Mutating an antibody Fv against a HicB-like antitoxin

The target was a HicB-like antitoxin domain-containing protein from a toxin-antitoxin system, and the binder was an antibody Fv.

Target sequence: MPHYLIEIFWSDEDDGYIATVPDLPGCSAWGKTQTEAAREIEPAMTAWIDACRKSGDPIPNPSTQARQAA

Starting design: VH: QVQLQQPGAELVKPGASVKVSCKASGYNVGYYSMYWVKQRPGQGLEWIGRINTLRDKTNYNQKFKGKATLTVDKSSSTAYMQLSSLTSEDSAVYYCAIRMYYGYVKEEYWGQGTSVTVSS VL: DIVMTQSQKFMSTSVGDRVSVTCKASQNIGNKLAWYQQKPGQSPKALIYSASNRYSGVPDRFTGSGSGTDFTLTISNVQSEDLAEYFCQQTYGKTRTFGAGTKLELK

In silico complex, binder last:
């Protein structure tokens, strides 16, 4: 598993925490706590990468760095 | 691009049940929130409910409790909505929809709808 | 349930016009409001979330505004492809409620 940046934030609409992986577009997970969302994003990344292998799409390299404060 | 695949039409008899499928393709989106919407001919949109695939947690519009049952088959990335005790009031187009995050940007995808016709 | 009221069922317009579709919530919902577009024979398309944020690919002539109970979708420089039905949706609670819709038609 490459070392991807993972972002976690609260969503009022989803009533929970969303974890996303910017370098894997559409890879996301949900948890009621930050710890739970962080745990759930790992199998989501695996499933996302496996879908690329099955389709023959290239697996993105980690390229996103932590954002600087605006 | 994510696509949601639904059967085009279901013809069913009053009193029966029907199970409408919604399969996500394009990417494996194993952890997502999916929701269902009803639209009768010439009418507006009615939100039926939502299912969180992580915990099988559902939220239903009170109007559809006892009418609709939402489930998910995680192994096939397919969600289902079962409608029970069908009447002519259940004749409608039923859409599934999924919301996804690309970083902080939200995207929302809709199926093309399943036309359920309840006829004697 | 939170009732969403779109008082205009139909609105007539011409290409190039500026039109506003209104929506009222039965209680304060903050900015928890979405707008949808639906063309005949098509599934709905999400336009706006959180009252004023456009989804990706939505033209900037679509503008959402309002908070609390009163919300507006404004379409500037109306194009022929904007002739559709528009629904608001409250996203405040654990359930969702659509307005009854407003059909935008050519004069």
């Amino acid at each position: 598993m490459p070392h991807y940046l993972i972002e976690i934030f609260w969503s009022d609409e989803d009533d929970g925490y969303i974890a996303t992986v910017p370098d894997l577009p559409g890879c996301s997970a949900w948890g009621k706590t930050q710890t739970e969302a962080a745990r759930e994003i790992e199998p989501a990344m695996t499933a996302w990468i496996d879908a690329c292998r099955k389709s023959g799409d290239p697996i993105p390299n980690p390229s996103t760095q932590a954002r600087q404060a605006a | 691009q994510v696509q949601l695949q639904q059967p085009g039409a279901e013809l069913v008899k009053p009193g029966a049940s029907v199970k409408v499928s919604c399969k996500a393709s394009g990417y494996n989106v194993g952890y997502y929130s999916m929701y269902w919407v009803k639209q009768r001919p010439g009418q507006g949109l009615e939100w039926i409910g939502r299912i969180n695939t992580l915990r099988d947690k559902t939220n239903y519009n009170q109007k559809f409790k006892g009418k609709a049952t939402l489930t998910v088959d995680k192994s096939s990335s397919t969600a289902y909505m079962q409608l029970s005790s069908l009447t002519s009031e259940d004749s409608a187009v039923y859409y599934c929809a999924i919301r996804m995050y690309y970083g902080y940007v939200k995207e929302e995808y809709w199926g093309q709808g399943t036309s359920v016709t309840v006829s004697s | 349930d939170i009732v969403m009221t779109q008082s205009q069922k139909f609105m007539s317009t011409s290409v190039g016009d500026r039109v506003s579709v209104t929506c009222k919530a039965s209680q304060n919902i903050g900015n928890k409001l979405a707008w949808y577009q639906q063309k005949p024979g098509q599934s709905p398309k999400a336009l706006i979330y959180s009252a004023s944020n456009r989804y990706s690919g939505v033209p900037d002539r679509f503008t959402g505004s309002g908070s609390g109970t009163d919300f507006t979708l404004t379409i500037s420089n109306v194009q022929s492809e904007d002739l559709a039905e528009y629904f608001c949706q409250q996203t405040y609670g654990k359930t969702r409620t659509f307005g009854a819709g407003t059909k935008l038609e050519l004069k």

All structures and outcomes described here were computed from models of the interface, and none was measured. Residues are numbered sequentially along each chain, not by an antibody numbering scheme.

The starting design sat on the target mainly through its heavy-chain loops. In CDR-H1, Y27, N28 and Y31 lay against target W48, A47 and A29, respectively, while R55 in CDR-H2 rested on target W30. In CDR-H3, Y101 covered target F9, I18 and T20, and R99 and K106 formed salt bridges with target E13. Light-chain K32 paired with target D12. Each mutant was compared with the parent sequence, meaning the best design up to that point.

1. Heavy-chain N28->V replaced a CDR-H1 asparagine that lay against target A47. The mutant ranked far higher and became the parent sequence. The valine made no steady contact itself, but the pose shifted, with heavy-chain V29 taking over at target A47 and heavy-chain Y27 hydrogen bonding to target D57. The benefit probably came from repositioning these neighbours.

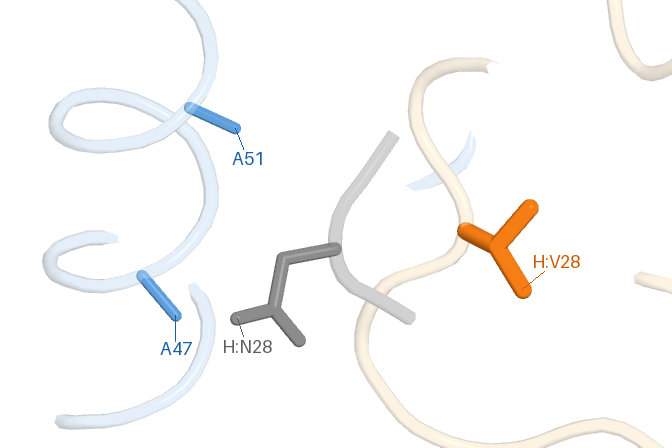
Heavy-chain N28->V near target A47 and A51, with the old side chain gray, the new one orange and target residues blue. The close-ups each come from a single predicted structure, whose polar contacts are dashed; the text counts only contacts that most of the models share.

2. Heavy-chain K57->E/Y102->G/Y104->E changed a CDR-H2 lysine with no steady contact and two CDR-H3 tyrosines, Y102 on target P25 and G26 and Y104 on target F9. This was predicted to weaken binding greatly. E57 and G102 held nothing, and E104 only grazed target R67. Losing both rings' packing may explain the drop, although the mutations were not separated.

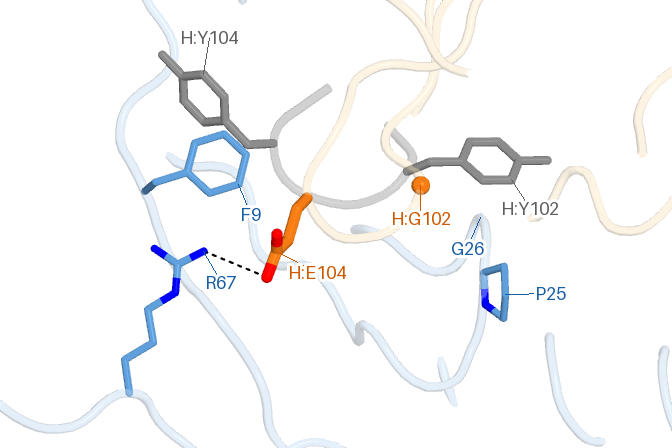
Heavy-chain Y102->G/Y104->E with target F9, P25, G26 and R67.

3. Heavy-chain Y27->V/G30->N/Y102->L altered the tyrosine that lay on target W48 and C52 and bonded to D57, a glycine brushing target S28, and the ring on target P25 and G26. The mutant ranked far lower. In a shifted pose, V27 and L102 both met target P25, while N30 met target A44. Valine probably could not replace the tyrosine's reach along the helix.

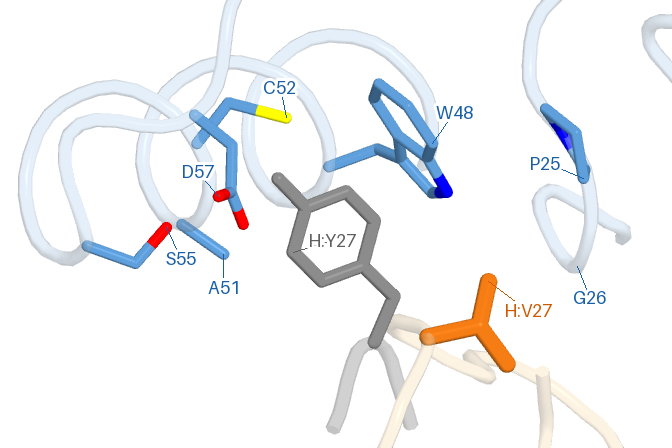
Heavy-chain Y27->V with target P25, W48, C52 and D57.

4. Heavy-chain G103->L added bulk to CDR-H3 where glycine had only skimmed target F9 and T20. It was expected to hurt badly. The leucine packed against target E7 and F9, but heavy-chain Y101 lost its hydrogen bond to target S11. The new side chain seems to have disturbed better contacts nearby.

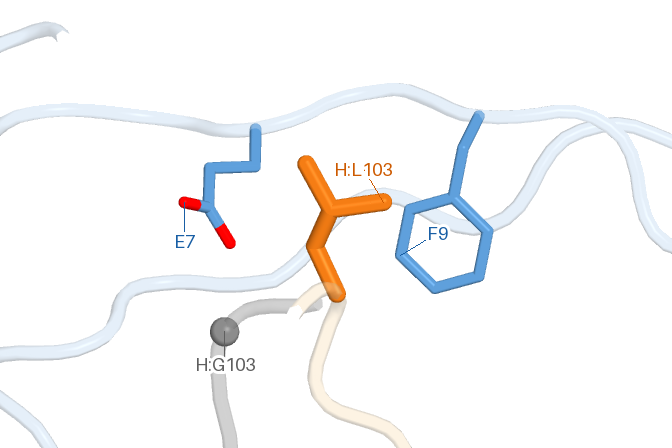
Heavy-chain G103->L with target E7 and F9, the old binder laid onto the new pose.

5. Heavy-chain Y27->R/Y31->F/Y101->T replaced three tyrosines. Y27 lay on target W48 and C52, Y31 spanned target D14, I18, A29 and W30, and Y101 covered target F9 and I18 while hydrogen bonding to S11 and D14. The result ranked far below the parent sequence. No reliable pose emerged, so the new contacts are unknown and no single mutation can be blamed.

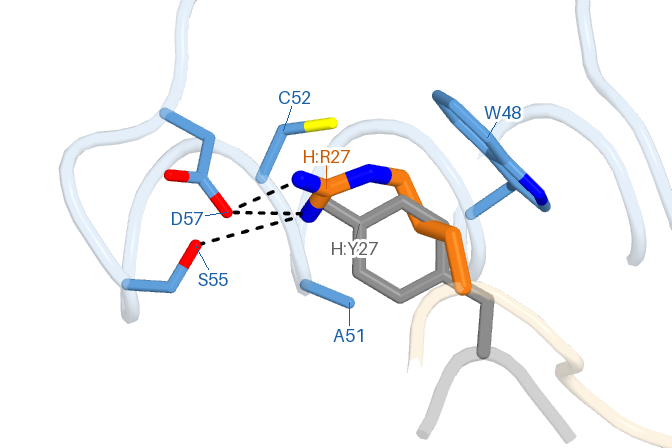
Heavy-chain Y27->R with target W48, C52 and D57.

6. Heavy-chain Y27->K/Y104->N/K106->D exchanged the rings on target W48 and F9, along with the lysine bridging target E13 and D14. Binding was predicted to weaken. K27 kept the packing on target W48 and C52 and formed a salt bridge with D57, but N104 hardly reached the target and D106 lost contact. Aspartate was probably a poor match for the acidic patch.

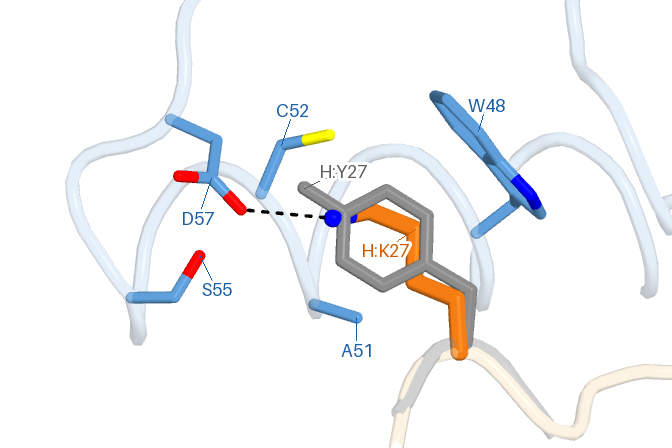
Heavy-chain Y27->K with target W48, C52 and D57.

7. Heavy-chain Y102->H put a smaller, more polar ring where tyrosine covered target P25 and G26. It ranked lower. Histidine retained only target P25, and heavy-chain K106 lost its salt bridge to target D14, which suggests that the change unsettled the rest of CDR-H3.

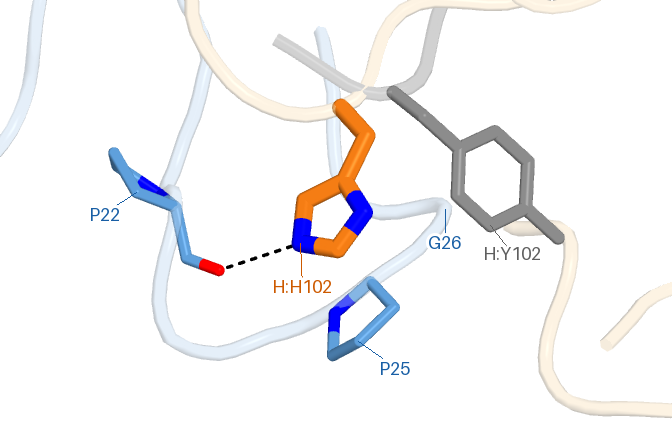
Heavy-chain Y102->H with target P22, P25 and G26.

8. Heavy-chain K106->S took the positive charge from the residue paired with target E13 and D14. This was expected to hurt. Serine made no steady contact. Heavy-chain Y35 and R50 picked up the two acids but apparently did not make up for the lysine.

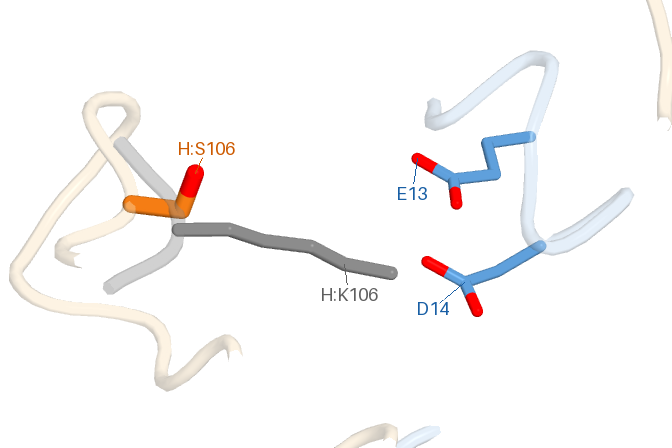
Heavy-chain K106->S with target E13 and D14.

9. Heavy-chain G30->K placed a long side chain at the CDR-H1 glycine beside target S28. The mutant fell far down the ranking. Lysine reached target A47, but heavy-chain Y31 lost its backbone-to-backbone hydrogen bond with target S28. Glycine probably allowed the loop to lie close against that strand.

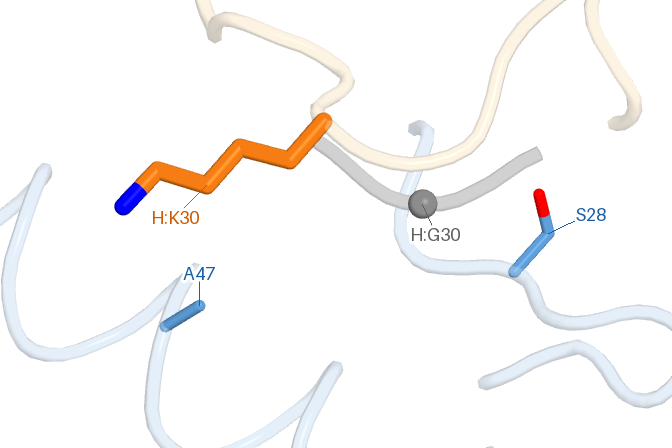
Heavy-chain G30->K with target S28 and A47.

10. Heavy-chain V29->N/Y31->L/Y101->D replaced the valine on target A47 and W48 and both tyrosines that hydrogen bonded to target D14. Predicted binding was much weaker. The pose moved, leaving N29 on target W48, D101 on target F9 and L31 without a steady partner. Lost aromatic packing and an acid introduced near an acidic patch were both plausible causes.

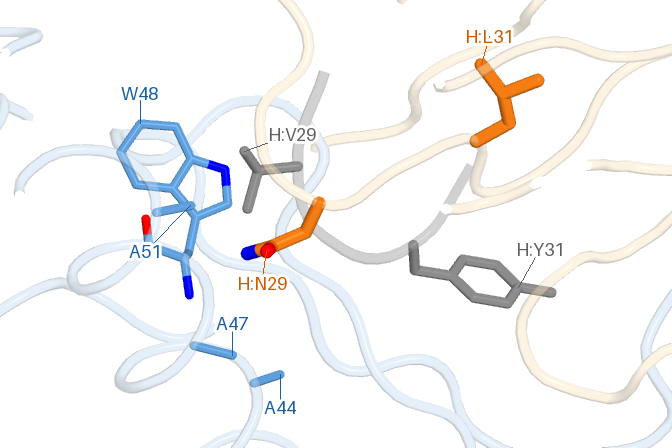
Heavy-chain V29->N/Y31->L with target A44, A47, W48 and A51, the old binder laid onto the new pose.

11. Heavy-chain L54->K/Y102->I changed a CDR-H2 leucine with no steady contact and the tyrosine on target P25 and G26. The pair was predicted to strengthen binding, and this mutant became the parent sequence. K54 lay along target W30 and formed a salt bridge with E40, a good use of lysine's greasy stem and charged tip. I102 only brushed target G26, but heavy-chain V29 gained backbone hydrogen bonds to target G26 and S28. Either mutation could have contributed.

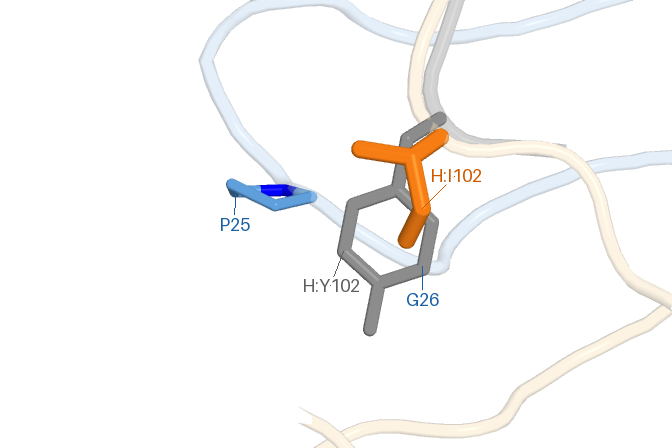
Heavy-chain Y102->I with target P25 and G26.

12. Heavy-chain R55->G/Y101->M removed an arginine that rested on target W30 and bonded to the D14 backbone, plus the tyrosine on target F9, I18 and T20. The mutant ranked much lower. G55 lost contact, while M101 still packed on target F9 and T20 but lacked the hydroxyl that had bonded to S11 and D14. Nonpolar packing alone was probably insufficient here.

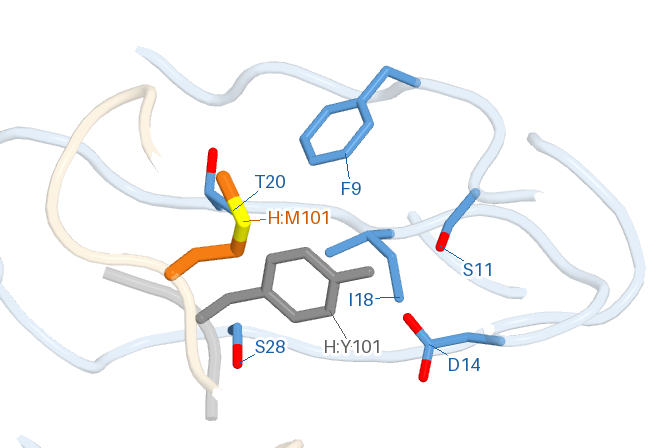
Heavy-chain Y101->M with target F9, S11, D14, I18 and T20.

13. Heavy-chain R99->S/M100->A/Y104->P shrank three CDR-H3 residues: an arginine paired with target E13, a methionine grazing target G26 and a tyrosine on target F9. The mutant ranked higher and was carried forward as the parent sequence. The new side chains made little or no contact, yet heavy-chain I102 gained a backbone hydrogen bond to target G26, and heavy-chain Y27 gained one to target W48. A trimmer, perhaps stiffer CDR-H3 may have let both loops settle.

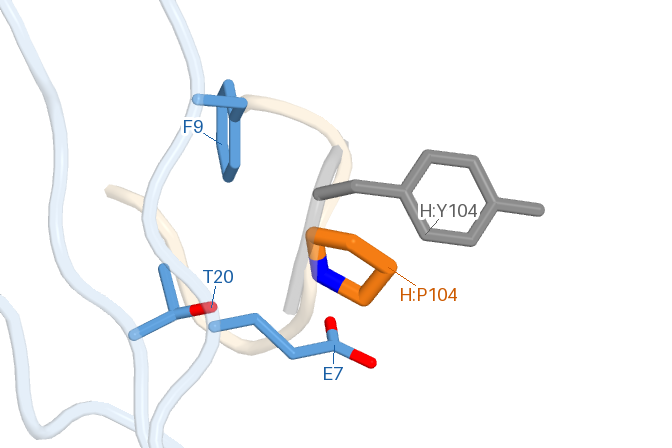
Heavy-chain Y104->P with target E7, F9 and T20.

14. Heavy-chain G30->I/S99->I/I102->Y enlarged the glycine near target S28 and A44, a serine with no steady contact, and the isoleucine whose backbone bonded to target G26. The combination was expected to hurt considerably. I30 packed on target A44, I99 grazed D14 and Y102 covered P25 and G26. However, the pose shifted and heavy-chain V29 lost its backbone bond to target G26, possibly through crowding.

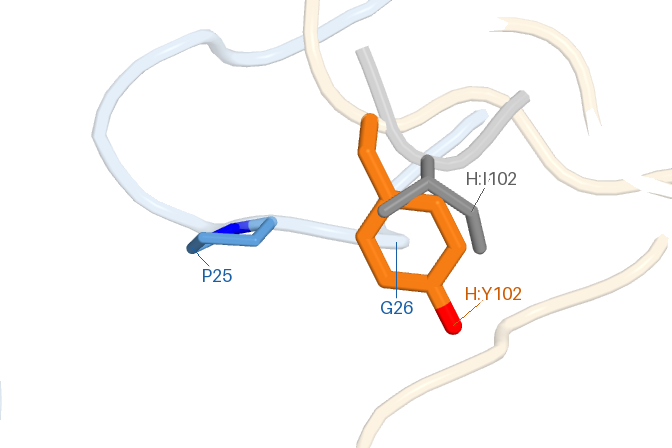
Heavy-chain I102->Y with target P25 and G26.

15. Heavy-chain V28->N/G30->I/I102->Y restored the starting residues at two positions beside target G26 and replaced the glycine near target S28 and A44. It ranked far lower. N28 packed on target W48 and A51, I30 on A44 and Y102 on P25, while heavy-chain Y27 left target A51 and C52 as the pose moved. The new packing apparently did not repay that displacement.

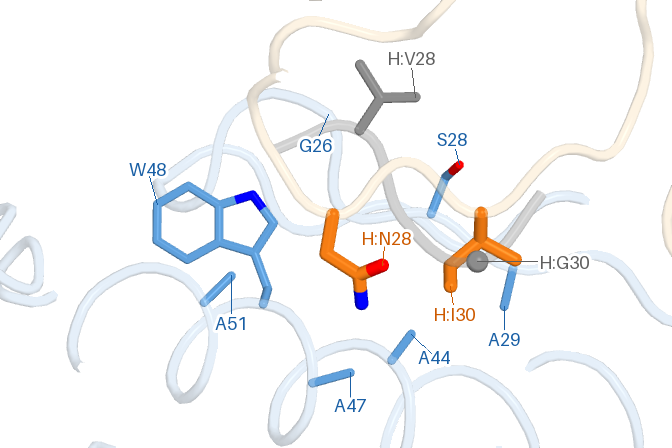
Heavy-chain V28->N/G30->I with target G26, S28, A44, W48 and A51.

16. Heavy-chain G30->E/Y101->L changed the same glycine and the tyrosine that hydrogen bonded to target S11 and D14. Binding was predicted to weaken sharply. The pose was too uncertain to read contacts from, but the result agreed with earlier changes at both positions.

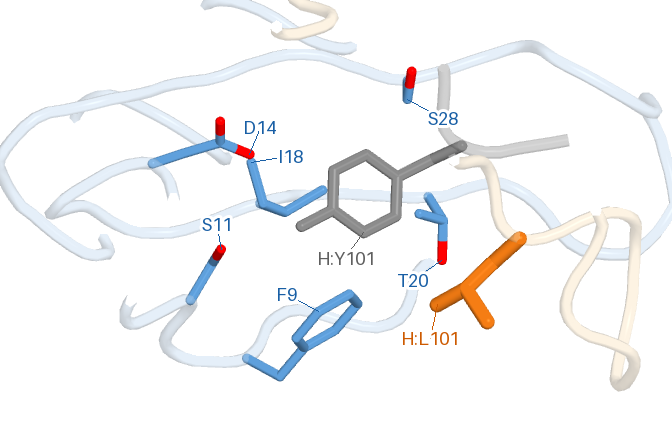
Heavy-chain Y101->L with target F9, S11, D14, I18 and T20.

17. Heavy-chain K106->R swapped one basic residue for another at the salt bridges to target E13 and D14. The ranking was essentially unchanged, and the parent sequence was kept. Arginine still packed on target E13 and paired with D14, suggesting that either long, positive side chain could serve.

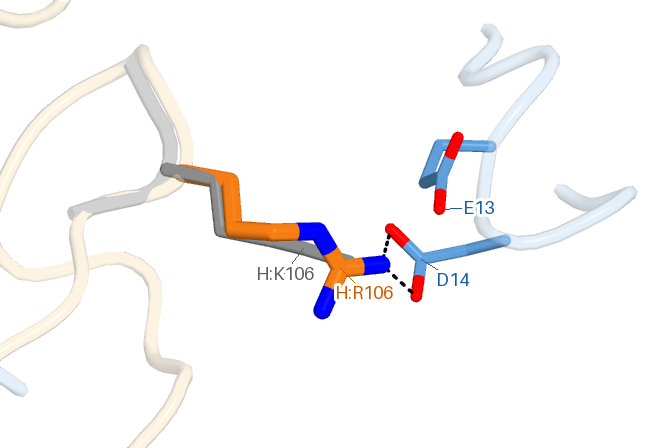
Heavy-chain K106->R with target E13 and D14.

18. Heavy-chain G30->R put arginine at the glycine that skimmed target S28 and A44. The mutant ranked far below the parent sequence. Arginine packed on target P43 and A44, but heavy-chain V29 and Y31 both lost backbone-to-backbone hydrogen bonds with target S28. As with lysine, the side chain probably pushed the loop off the strand.

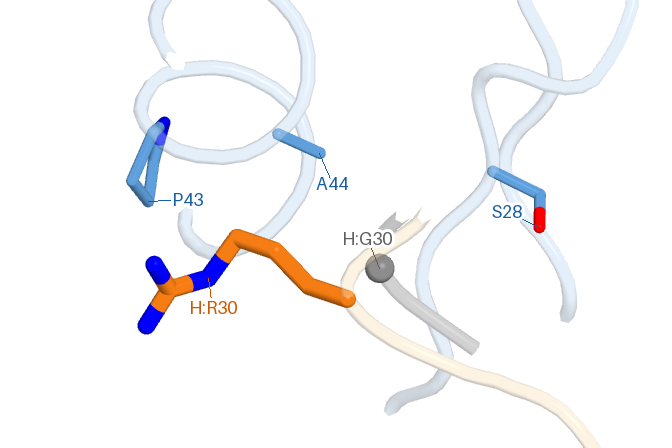
Heavy-chain G30->R with target S28, P43 and A44.

The best design was mutant 13, carrying heavy-chain N28->V/L54->K/R99->S/M100->A/Y102->I/Y104->P. It ranked far above the starting design, and its interface was predicted with confidence.

Final design: VH: QVQLQQPGAELVKPGASVKVSCKASGYVVGYYSMYWVKQRPGQGLEWIGRINTKRDKTNYNQKFKGKATLTVDKSSSTAYMQLSSLTSEDSAVYYCAISAYIGPVKEEYWGQGTSVTVSS VL: DIVMTQSQKFMSTSVGDRVSVTCKASQNIGNKLAWYQQKPGQSPKALIYSASNRYSGVPDRFTGSGSGTDFTLTISNVQSEDLAEYFCQQTYGKTRTFGAGTKLELK

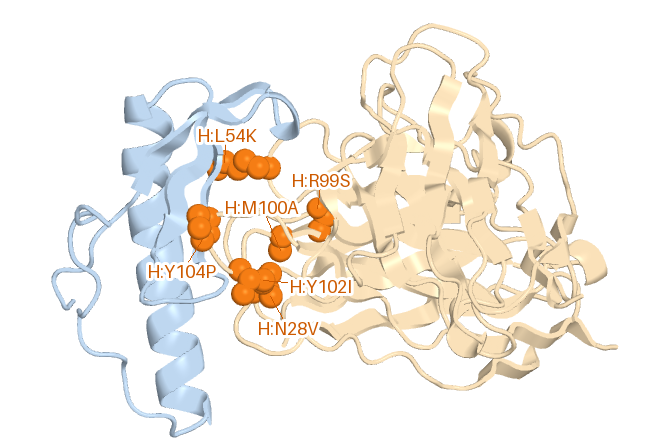
The final complex, with the target pale blue, the binder pale orange and side chains that differ from the start as orange spheres.

Against this target, the predictions favored close backbone pairing supported by tyrosines. Heavy-chain V29, Y31 and I102 hydrogen bonded through their backbones to target G26 and S28, in a fit that did best with valine at heavy-chain position 28 and glycine at 30 and 103. Heavy-chain Y27 covered the helix from target W48 to S55, Y31 spanned target I18, A29 and W30, and Y101 covered target F9, I18 and T20. Each offered a ring for packing and a hydroxyl for polar partners such as target S11, D14 or D57. Every mutant replacing one of them ranked lower, though always alongside other mutations.

The models also favored positive side chains facing the target's acids: lysine or arginine at heavy-chain 106 for target E13 and D14 and, on less direct evidence, heavy-chain K54 for target E40 and R55 beside target W30. They disfavored side chains at the two glycines, histidine at heavy-chain 102 and loss of the positive charge at 106. Extra packing tended to rank poorly when it came at the cost of established hydrogen bonds.